Mutating a minibinder against a Stage 0 sporulation protein A homolog

The target is a Stage 0 sporulation protein A homolog: MARIMVAEDEKQMQDIIVEYMRRGGHSCVTAEDGIEALALLKEDCADLLILDVMMPHLDGFTVCRLVRERSGIPIILLTARAAEEDKLKGYEFGADDYMTKPFSPRVLLAKVNALLRRTSARELEAEALSAGKITLMPSARKVYVDGQEAALTHMEYELLFFFLSHPGMVFTREQLLDRIWGYDFAGNSRTVDTHVKTLRQKLGSEGQWIVTLIRSGYKFEVRL

The starting binder has 92 residues: SLARLLRDARELYKNVDAGFDYGVPPEQIVENALGFAKKRFRNVDEKEARELIRGLVEEFGEYLEQGKSQRELFELVKKFVEFMRALYGPLQ

Modelled complex:
């Protein structure tokens, strides 16, 4: 599972890409223009960027160049034409692959998966995540609360990592179930409630930052 | 609503801040913010709004040069969004 950013200004195309990436077991973040994509990349680590060349205000080639100044994440460009000049331009700005429109969403997903396999070593160098008194160290798969190591199960760790990676965002129980346990998990969404309960207990006072929203699900938010 | 004001302010702040951080030319930051304004406010006068947004982007850059905190930068953007809501009205 990886976090795929889809920077595409046409909503119908964006929705199709998001649907296929999610069916492939990935989570998605969307942007409608180049600066929005840059803002999301600054605040969230994406594992791969799908980037439309033709976007308003800041074109995809420029976005690709700017991202490459500080990130090596895989980039797939979406372009209306397969002209050799456009392809060479994309690679000169640091794209890893491209897709011409119209494209097969299945082929795009296959390209995404192939590129993600090439970048798996980068995850070993991921930075620590911190909020309140919680520190999560992805490279060691360790969690500390107020300086003391918390003994989390695998699923409690993944749930906490997900929350720390998406501060302030609301997720339904079904979304959490699908994204953390997987779409093929045999249990139901109450599994999420059970793990939130045990995770809260292990976080002590910091468990209060996992907020229950009636009829909406859960969010993680530190409040002063 | 206050919740919508804060959401709009946060979104605009993040875009402007990222533009400066990545070294996006200021005129492209202005055009992104103009697109934002046209989606959030009623009957935006494009020429007028562009000039107001250019002023915001210039002041944001000055704040960065002065070493202003993220809270101060956010408050600058929030006040601008409040001003735009008063000038044009929120989109319903």
């Amino acid at each position: 599972m990886a976090r795929i950013m889809v920077a595409e200004d046409e909503k119908q195309m964006q929705d199709i890409i998001v649907e296929y990436m999610r069916r492939g077991g990935h989570s998605c973040v969307t942007a409608e223009d180049g600066i929005e994509a840059l803002a999301l990349l600054k605040e969230d680590c994406a594992d791969l960027l799908i980037l439309d060349v033709m976007m308003p205000h800041l074109d995809g080639f420029t976005v690709c160049r700017l991202v490459r100044e500080r990130s090596g994440i895989p980039i797939i460009l979406l372009t209306a034409r397969a002209a050799e000049e456009d392809k060479l331009k994309g690679y000169e700005f640091g794209a890893d692959d491209y897709m011409t429109k119209p494209f097969s969403p299945r082929v795009l997903l296959a390209k995404v998966n192939a590129l993600l396999r090439r970048t798996s070593a980068r995850e070993l160098e991921a930075e620590a995540l911190s909020a309140g008194k919680i520190t999560l160290m992805p490279s060691a798969r360790k969690v500390y609360v107020d300086g003391q190591e918390a003994a989390l199960t695998h699923m409690e760790y993944e749930l906490l990592f997900f929350f720390l990676s998406h501060p302030g965002m609301v997720f339904t129980r079904e979304q959490l179930l699908d994204r953390i346990w997987g779409y093929d998990f045999a249990g139901n969404s109450r599994t999420v409630d059970t793990h939130v309960k045990t995770l809260r207990q292990k976080l002590g006072s910091e468990g209060q930052w996992i907020v229950t929203l009636i009829r909406s699900g859960y969010k993680f938010e530190v409040r002063l | 609503s206050l919740a919508r004001l804060l959401r709009d302010a946060r979104e605009l702040y993040k875009n402007v801040d990222a533009g400066f951080d990545y070294g996006v030319p200021p005129e492209q930051i202005v055009e992104n913010a103009l697109g934002f304004a046209k989606k959030r406010f009623r009957n935006v006068d494009e020429k007028e709004a562009r000039e107001l947004i250019r002023g915001l982007v210039e002041e944001f850059g000055e704040y960065l040069e002065q070493g202003k905190s993220q809270r101060e930068l956010f408050e600058l953007v929030k006040k601008f969004v409040e001003f735009m809501r008063a000038l044009y009205g929120p989109l319903q």

The site centers on a target helix bearing Ile35, Leu38 and Ala39, which form a nonpolar patch with Leu58 and Leu66. Around it lie the target's Glu32, Asp33, Lys42, Glu43, His57 and Arg70. The binder meets this surface with its first two helices and the loop between them.

All structures and outcomes here are computed rather than measured, with changes in binding reflecting how a structure prediction model scores each variant's interface. Each step is compared with the parent, the best design up to that point.

What does Asn15→Phe/Asn32→Met do to the starting binder? It is predicted to impair binding and is dropped. Binder Asn15, in helix 1, and Asn32, in helix 2, both rest against target Ile35, and Asn32 also hydrogen-bonds to target Asp33. The variant cannot be placed reliably on the target. Methionine cannot donate that hydrogen bond and phenylalanine may be too bulky, but the pair does not separate these possibilities.

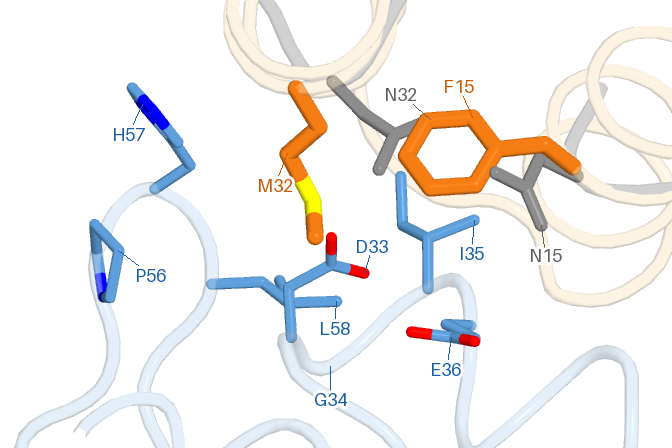
Binder Asn15→Phe/Asn32→Met, with old side chains in gray, new ones in orange and target residues, including Asp33, Ile35 and His57, in blue. The close-ups each come from a single predicted structure, whose polar contacts are dashed; the text counts only contacts that most of the models share.

How does Gly35→Ser/Phe83→Lys fare? It is superior by the score and becomes the parent. Neither original residue has a steady contact with the target. Binder Ser35, in helix 2, now grazes target His57, while Lys83, in helix 4, still makes no lasting contact. Elsewhere, binder Gln28 gains a hydrogen bond to the His57 backbone. Helix 2 may settle more favorably against that target loop, though neither mutation can be credited alone.

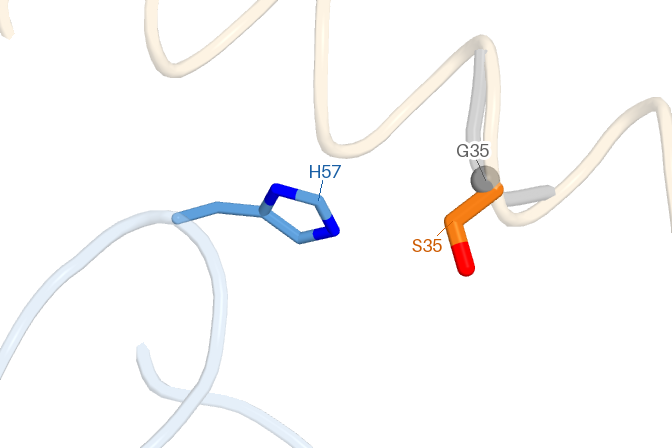
Binder Gly35→Ser beside target His57.

What follows from Tyr22→Trp in helix 1? Predicted binding is about unchanged, so tyrosine stays. Binder Tyr22 lies against target Leu38, Leu66 and Arg70. Tryptophan keeps these neighbors, reaches target Leu41 and Val67, and hydrogen-bonds to the Leu38 backbone. However, binder Asp21 loses its salt bridge to target Lys42, and binder Gln28 its bond to target His57. The gains around the larger ring may be cancelled by these losses.

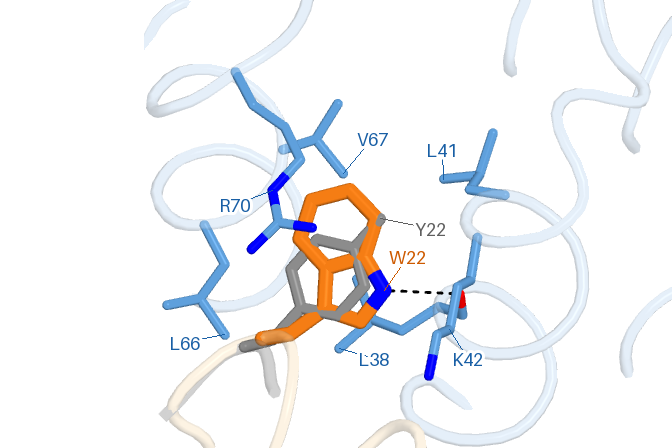
Binder Tyr22→Trp among target Leu38, Leu41, Leu66, Val67 and Arg70.

And Tyr22→Phe/Ala86→Lys? This pair is roughly level with the parent by the score and is not kept. Phenylalanine meets target Leu38, Leu66 and Arg70 just as tyrosine does, and binder position 86, in helix 4, has no steady contact in either form. This suggests that the ring at position 22 matters more than its hydroxyl.

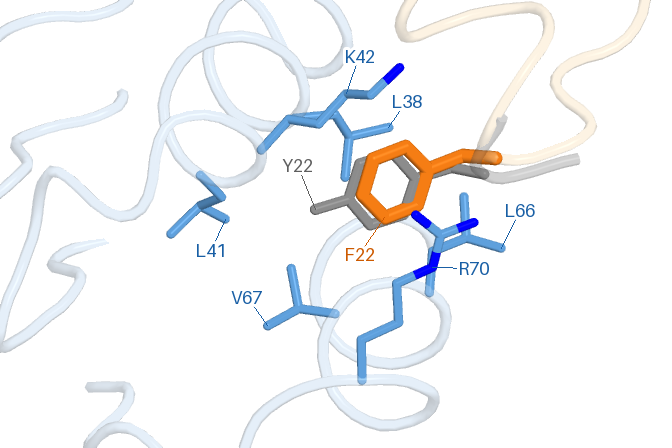
Binder Tyr22→Phe with target Leu38, Leu66, Arg70 and their neighbors.

What is the effect of Lys14→Leu/Glu31→Lys? The variant is inferior by the score, and the parent stands. In the parent, Lys14 of helix 1 forms a salt bridge with target Glu43, and Glu31 of helix 2 leans on target His57. The model finds no dependable arrangement for the variant. Leucine cannot pair with a carboxylate, which is a plausible cost, but the charge reversal at position 31 could also contribute.

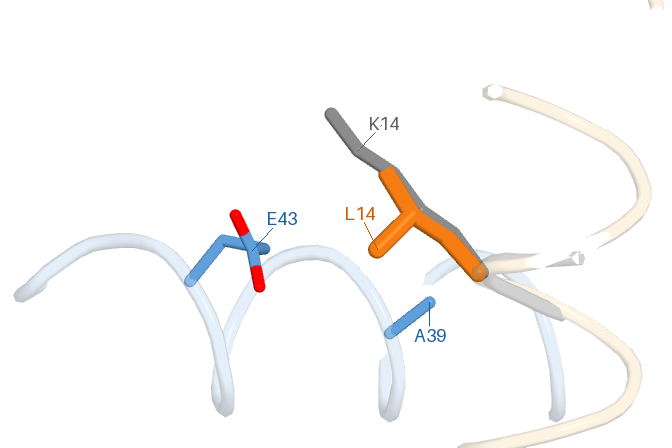
Binder Lys14→Leu near target Ala39 and Glu43.

How does helix 2 respond to Gln28→Ala/Glu31→Val? Predicted binding hardly moves, and the parent is retained. Alanine gives up the hydrogen bond from binder Gln28 to the backbone of target His57, and only brushes that residue and target Ile35. Valine sits against His57 as glutamate does. Neither the bond nor the charge at position 31 appears essential in this background.

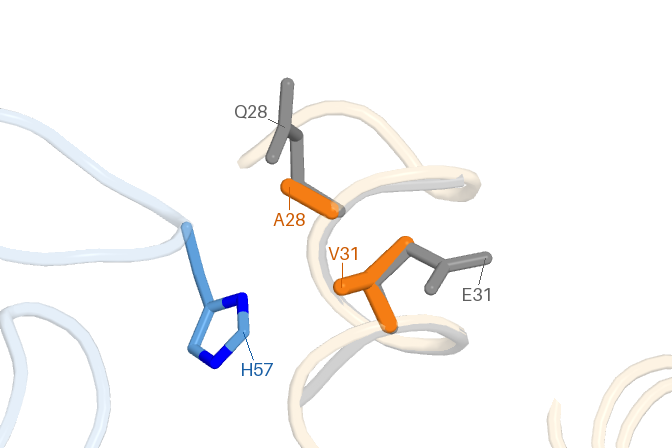
Binder Gln28→Ala/Glu31→Val beside target His57, with the old binder overlaid on the new pose.

What happens with Tyr22→His? It is predicted to impair binding severely and is discarded. Where tyrosine covers target Leu38, Leu66 and Arg70, the histidine variant has no trustworthy placement. Since tryptophan and phenylalanine are tolerated, aromatic character alone seems insufficient. Histidine is probably too small and polar for this leucine-lined surface.

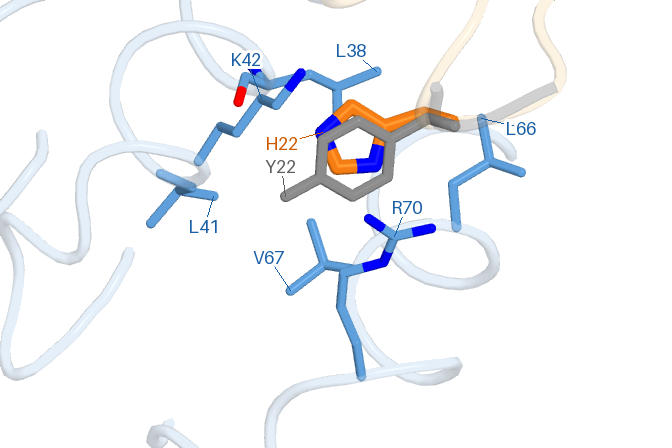
Binder Tyr22→His, overlaid on the parent's pose, near target Leu38, Leu66 and Arg70.

Where does Asn15→Phe/Glu31→Leu stand? It is inferior by the score and is set aside. The parent's Asn15 touches target Ile35 and its Glu31 touches target His57, but the variant's position is too uncertain to assign contacts. Both pairs containing Phe15 have fared worse, which suggests that a large ring fits poorly there, although neither step isolates it.

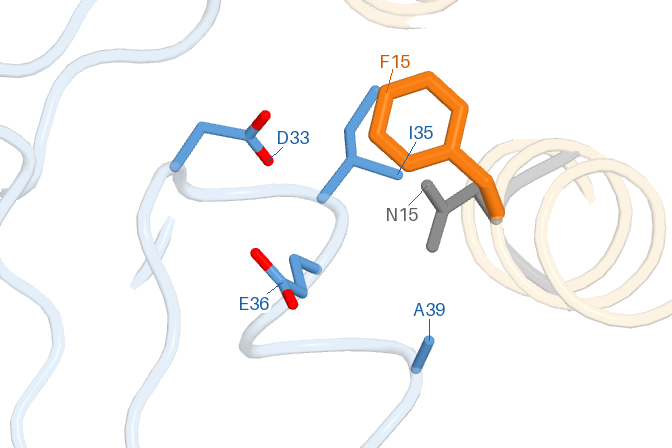
Binder Asn15→Phe, overlaid on the parent's pose, near target Asp33, Ile35, Glu36 and Ala39.

What comes of Val24→Tyr, in the loop after helix 1? The variant is far inferior by the score, so valine remains. Binder Val24 nestles against target Ile35 and Leu58, a good match for a compact, branched hydrocarbon. With tyrosine, no convincing complex emerges. The likely reason is that its long ring and polar tip do not fit that space.

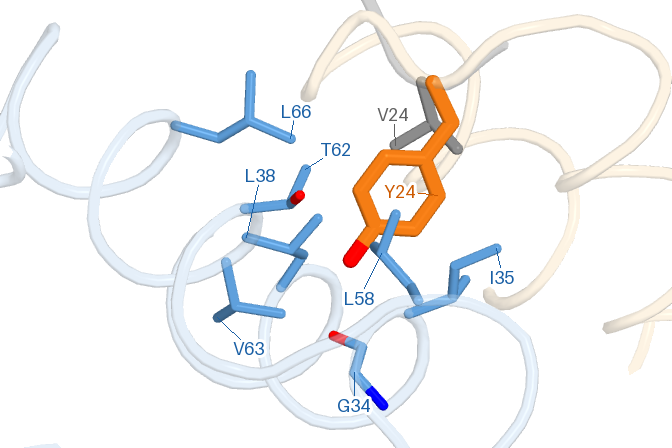
Binder Val24→Tyr, overlaid on the parent's pose, among target Ile35, Leu38, Leu58 and Leu66.

How does Asp21→Gln/Tyr22→Ile compare with the parent? It is predicted to impair binding greatly and is not adopted. Binder Asp21, in helix 1, forms salt bridges with target Lys42 and Arg70, plus a backbone hydrogen bond to Arg70. Neutral glutamine cannot make those bridges, and isoleucine lacks the broad face that Tyr22 offers the target's leucines. Either loss could matter, and the variant yields no reliable pose to inspect.

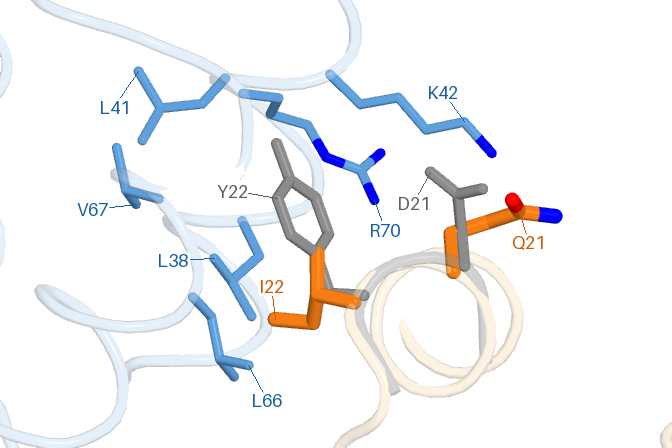
Binder Asp21→Gln/Tyr22→Ile, overlaid on the parent's pose, with target Leu38, Lys42, Leu66 and Arg70.

What does Asn32→Gln do in helix 2? It is predicted to improve binding and is carried forward. Glutamine keeps the hydrogen bond to target Asp33 and the contact with target Ile35, and now also presses against Asp33 and target His57. Meanwhile, binder Gln28 loses its hydrogen bond to His57 and binder Glu31 its close contact there. The extra methylene seems to let the same amide cover more surface, enough to outweigh those losses.

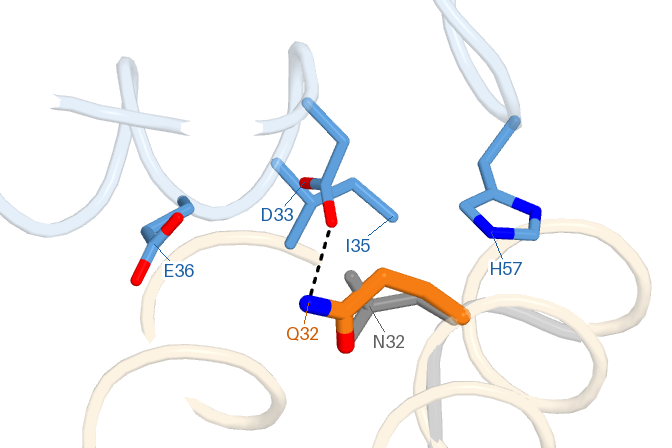
Binder Asn32→Gln near target Asp33, Ile35 and His57, with the old binder overlaid on the new pose.

What about the opposite exchange one turn away, Gln28→Asn? It is superior by the score and joins the parent. Binder Gln28 by now only skims target Ile35, His57 and Leu58, whereas asparagine restores the hydrogen bond to the His57 backbone. Binder Asn15 loses its contact with Ile35. With Gln32 in place, the shorter amide presumably lies at a better distance from the target loop.

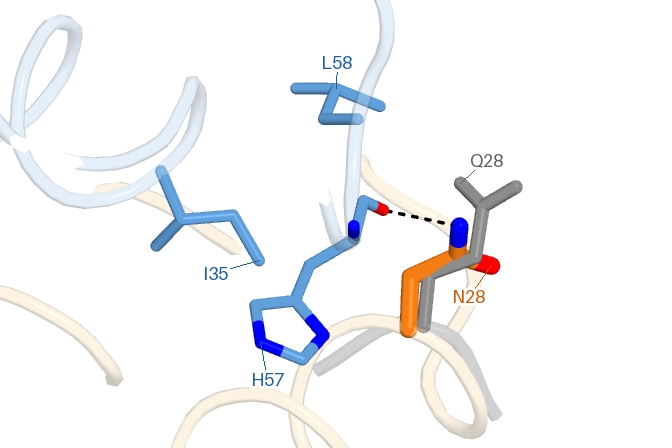
Binder Gln28→Asn beside target Ile35, His57 and Leu58.

How does Lys39→Tyr turn out? It is predicted to impair binding, and lysine is kept. Binder Lys39, in helix 2, forms a salt bridge with target Glu32, while tyrosine finds no steady partner. This single mutation suggests that the charge pair contributes something a neutral ring cannot replace.

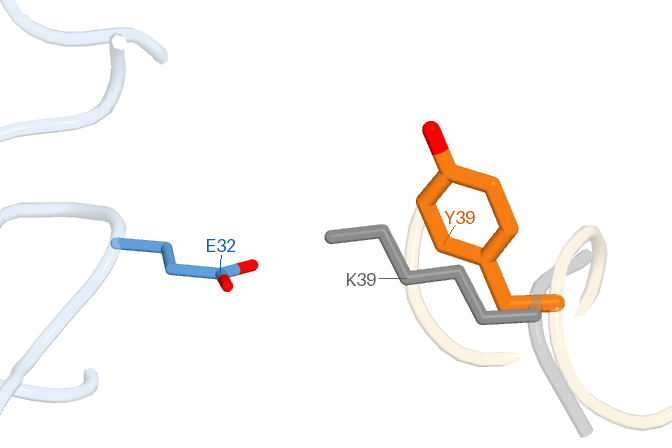
Binder Lys39→Tyr near target Glu32.

What results from Ala18→Ser/Glu31→Asp? The pair is far inferior by the score and is dropped. Binder Ala18, in helix 1, fits against target Leu38 and Ala39, but serine retains only Ala39. Binder position 31 has just a glancing contact with target His57 either way. A hydroxyl facing nonpolar surface is costly to strip of water, making Ser18 the likelier cause, although aspartate could also weaken helix 2.

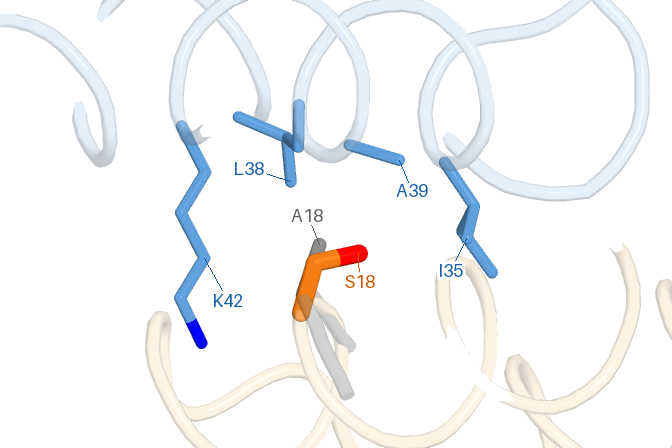
Binder Ala18→Ser facing target Ile35, Leu38, Ala39 and Lys42.

How does helix 1 take Asp17→Leu/Tyr22→Phe? The change is predicted to impair binding, so the parent holds. Binder Asp17 forms a salt bridge with target Lys42, whereas leucine merely lies against it. Phe22 keeps the tyrosine's contacts and adds one with Lys42. Because Phe22 is tolerated in an earlier pair, suspicion falls mainly on the lost salt bridge.

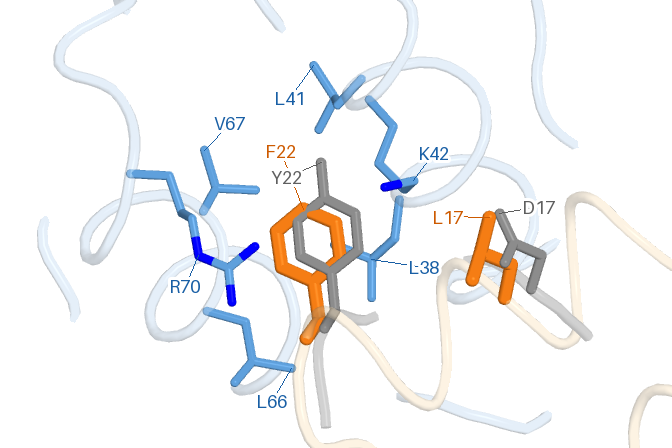
Binder Asp17→Leu/Tyr22→Phe with target Leu38, Lys42, Leu66 and Arg70.

What is the outcome of Ile29→Phe/Glu31→Gln in helix 2? It is inferior by the score and is not retained. Before and after, binder position 29 makes only slight contact with target Ile35, as does position 31 with target His57. Binder Asn15 even regains its contact with Ile35. The contacts do not explain this result.

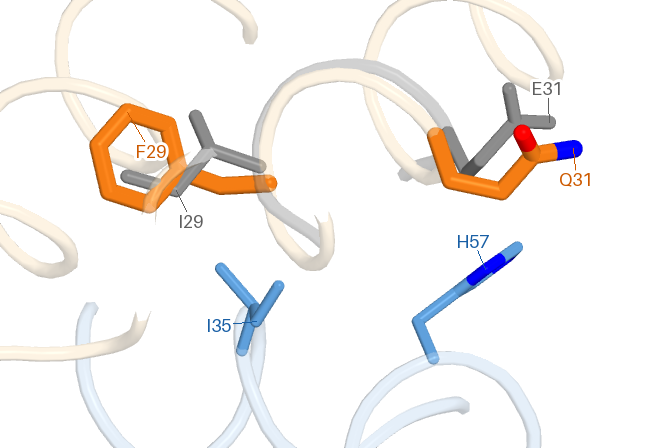
Binder Ile29→Phe/Glu31→Gln near target Ile35 and His57.

What does Glu11→Gln/Gly19→Ala do in helix 1? It is predicted to improve binding, and both mutations are kept. Binder position 11 has no steady target contact in either form. Gly19 has none either, but alanine's methyl reaches target Ile35, and binder Asn15 returns to that residue too. Filling a small gap and steadying the helix are plausible benefits of alanine, though removing the charge at position 11 may also help.

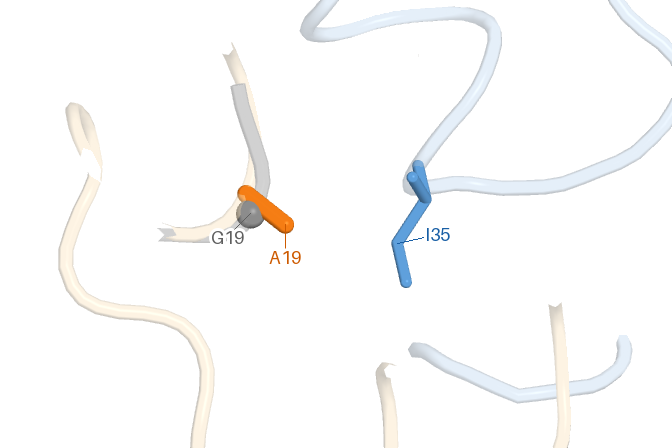
Binder Gly19→Ala beside target Ile35.

That step gives the best design overall, which carries Glu11→Gln/Gly19→Ala/Gln28→Asn/Asn32→Gln/Gly35→Ser/Phe83→Lys. It is far superior to the start by the score, and its interface is predicted with confidence.

Its sequence is: SLARLLRDARQLYKNVDAAFDYGVPPENIVEQALSFAKKRFRNVDEKEARELIRGLVEEFGEYLEQGKSQRELFELVKKFVEKMRALYGPLQ

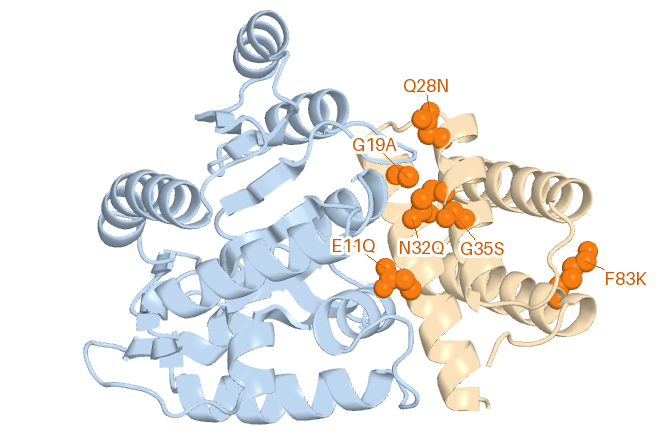
The whole final complex, with the target in pale blue, the binder in pale orange and side chains that differ from the start as orange spheres.

The final model also shows contacts with another part of the target. Binder Arg10 forms a salt bridge with target Asp184, and binder Arg71 pairs with target Asp178 while hydrogen-bonding to the backbone of target Tyr183. Binder Tyr13, Gln70 and Phe74 gather around Tyr183. No step mutates these binder residues, so their importance is untested.

For this target, the predictions favor a closely fitted nonpolar center. On the binder, that means a large, hydrophobic aromatic ring at position 22 against target Leu38, Leu66 and Arg70, a compact valine at 24, and alanines at 18 and 19 facing the helix that bears target Ile35. Around this center they favor complementary charges: binder Asp17 and Asp21 toward target Lys42, Asp21 also toward target Arg70, and binder Lys14 and Lys39 toward target Glu43 and Glu32. They also favor amides of suitable length, with binder Asn28 bonding to the backbone of target His57 and binder Gln32 to target Asp33.

The predictions argue most directly against histidine at binder position 22 and tyrosine at 24 or 39. Less certainly, because the evidence comes from paired mutations, they disfavor a large ring at 15, a hydroxyl at 18, and removing the charges at 14, 17 or 21.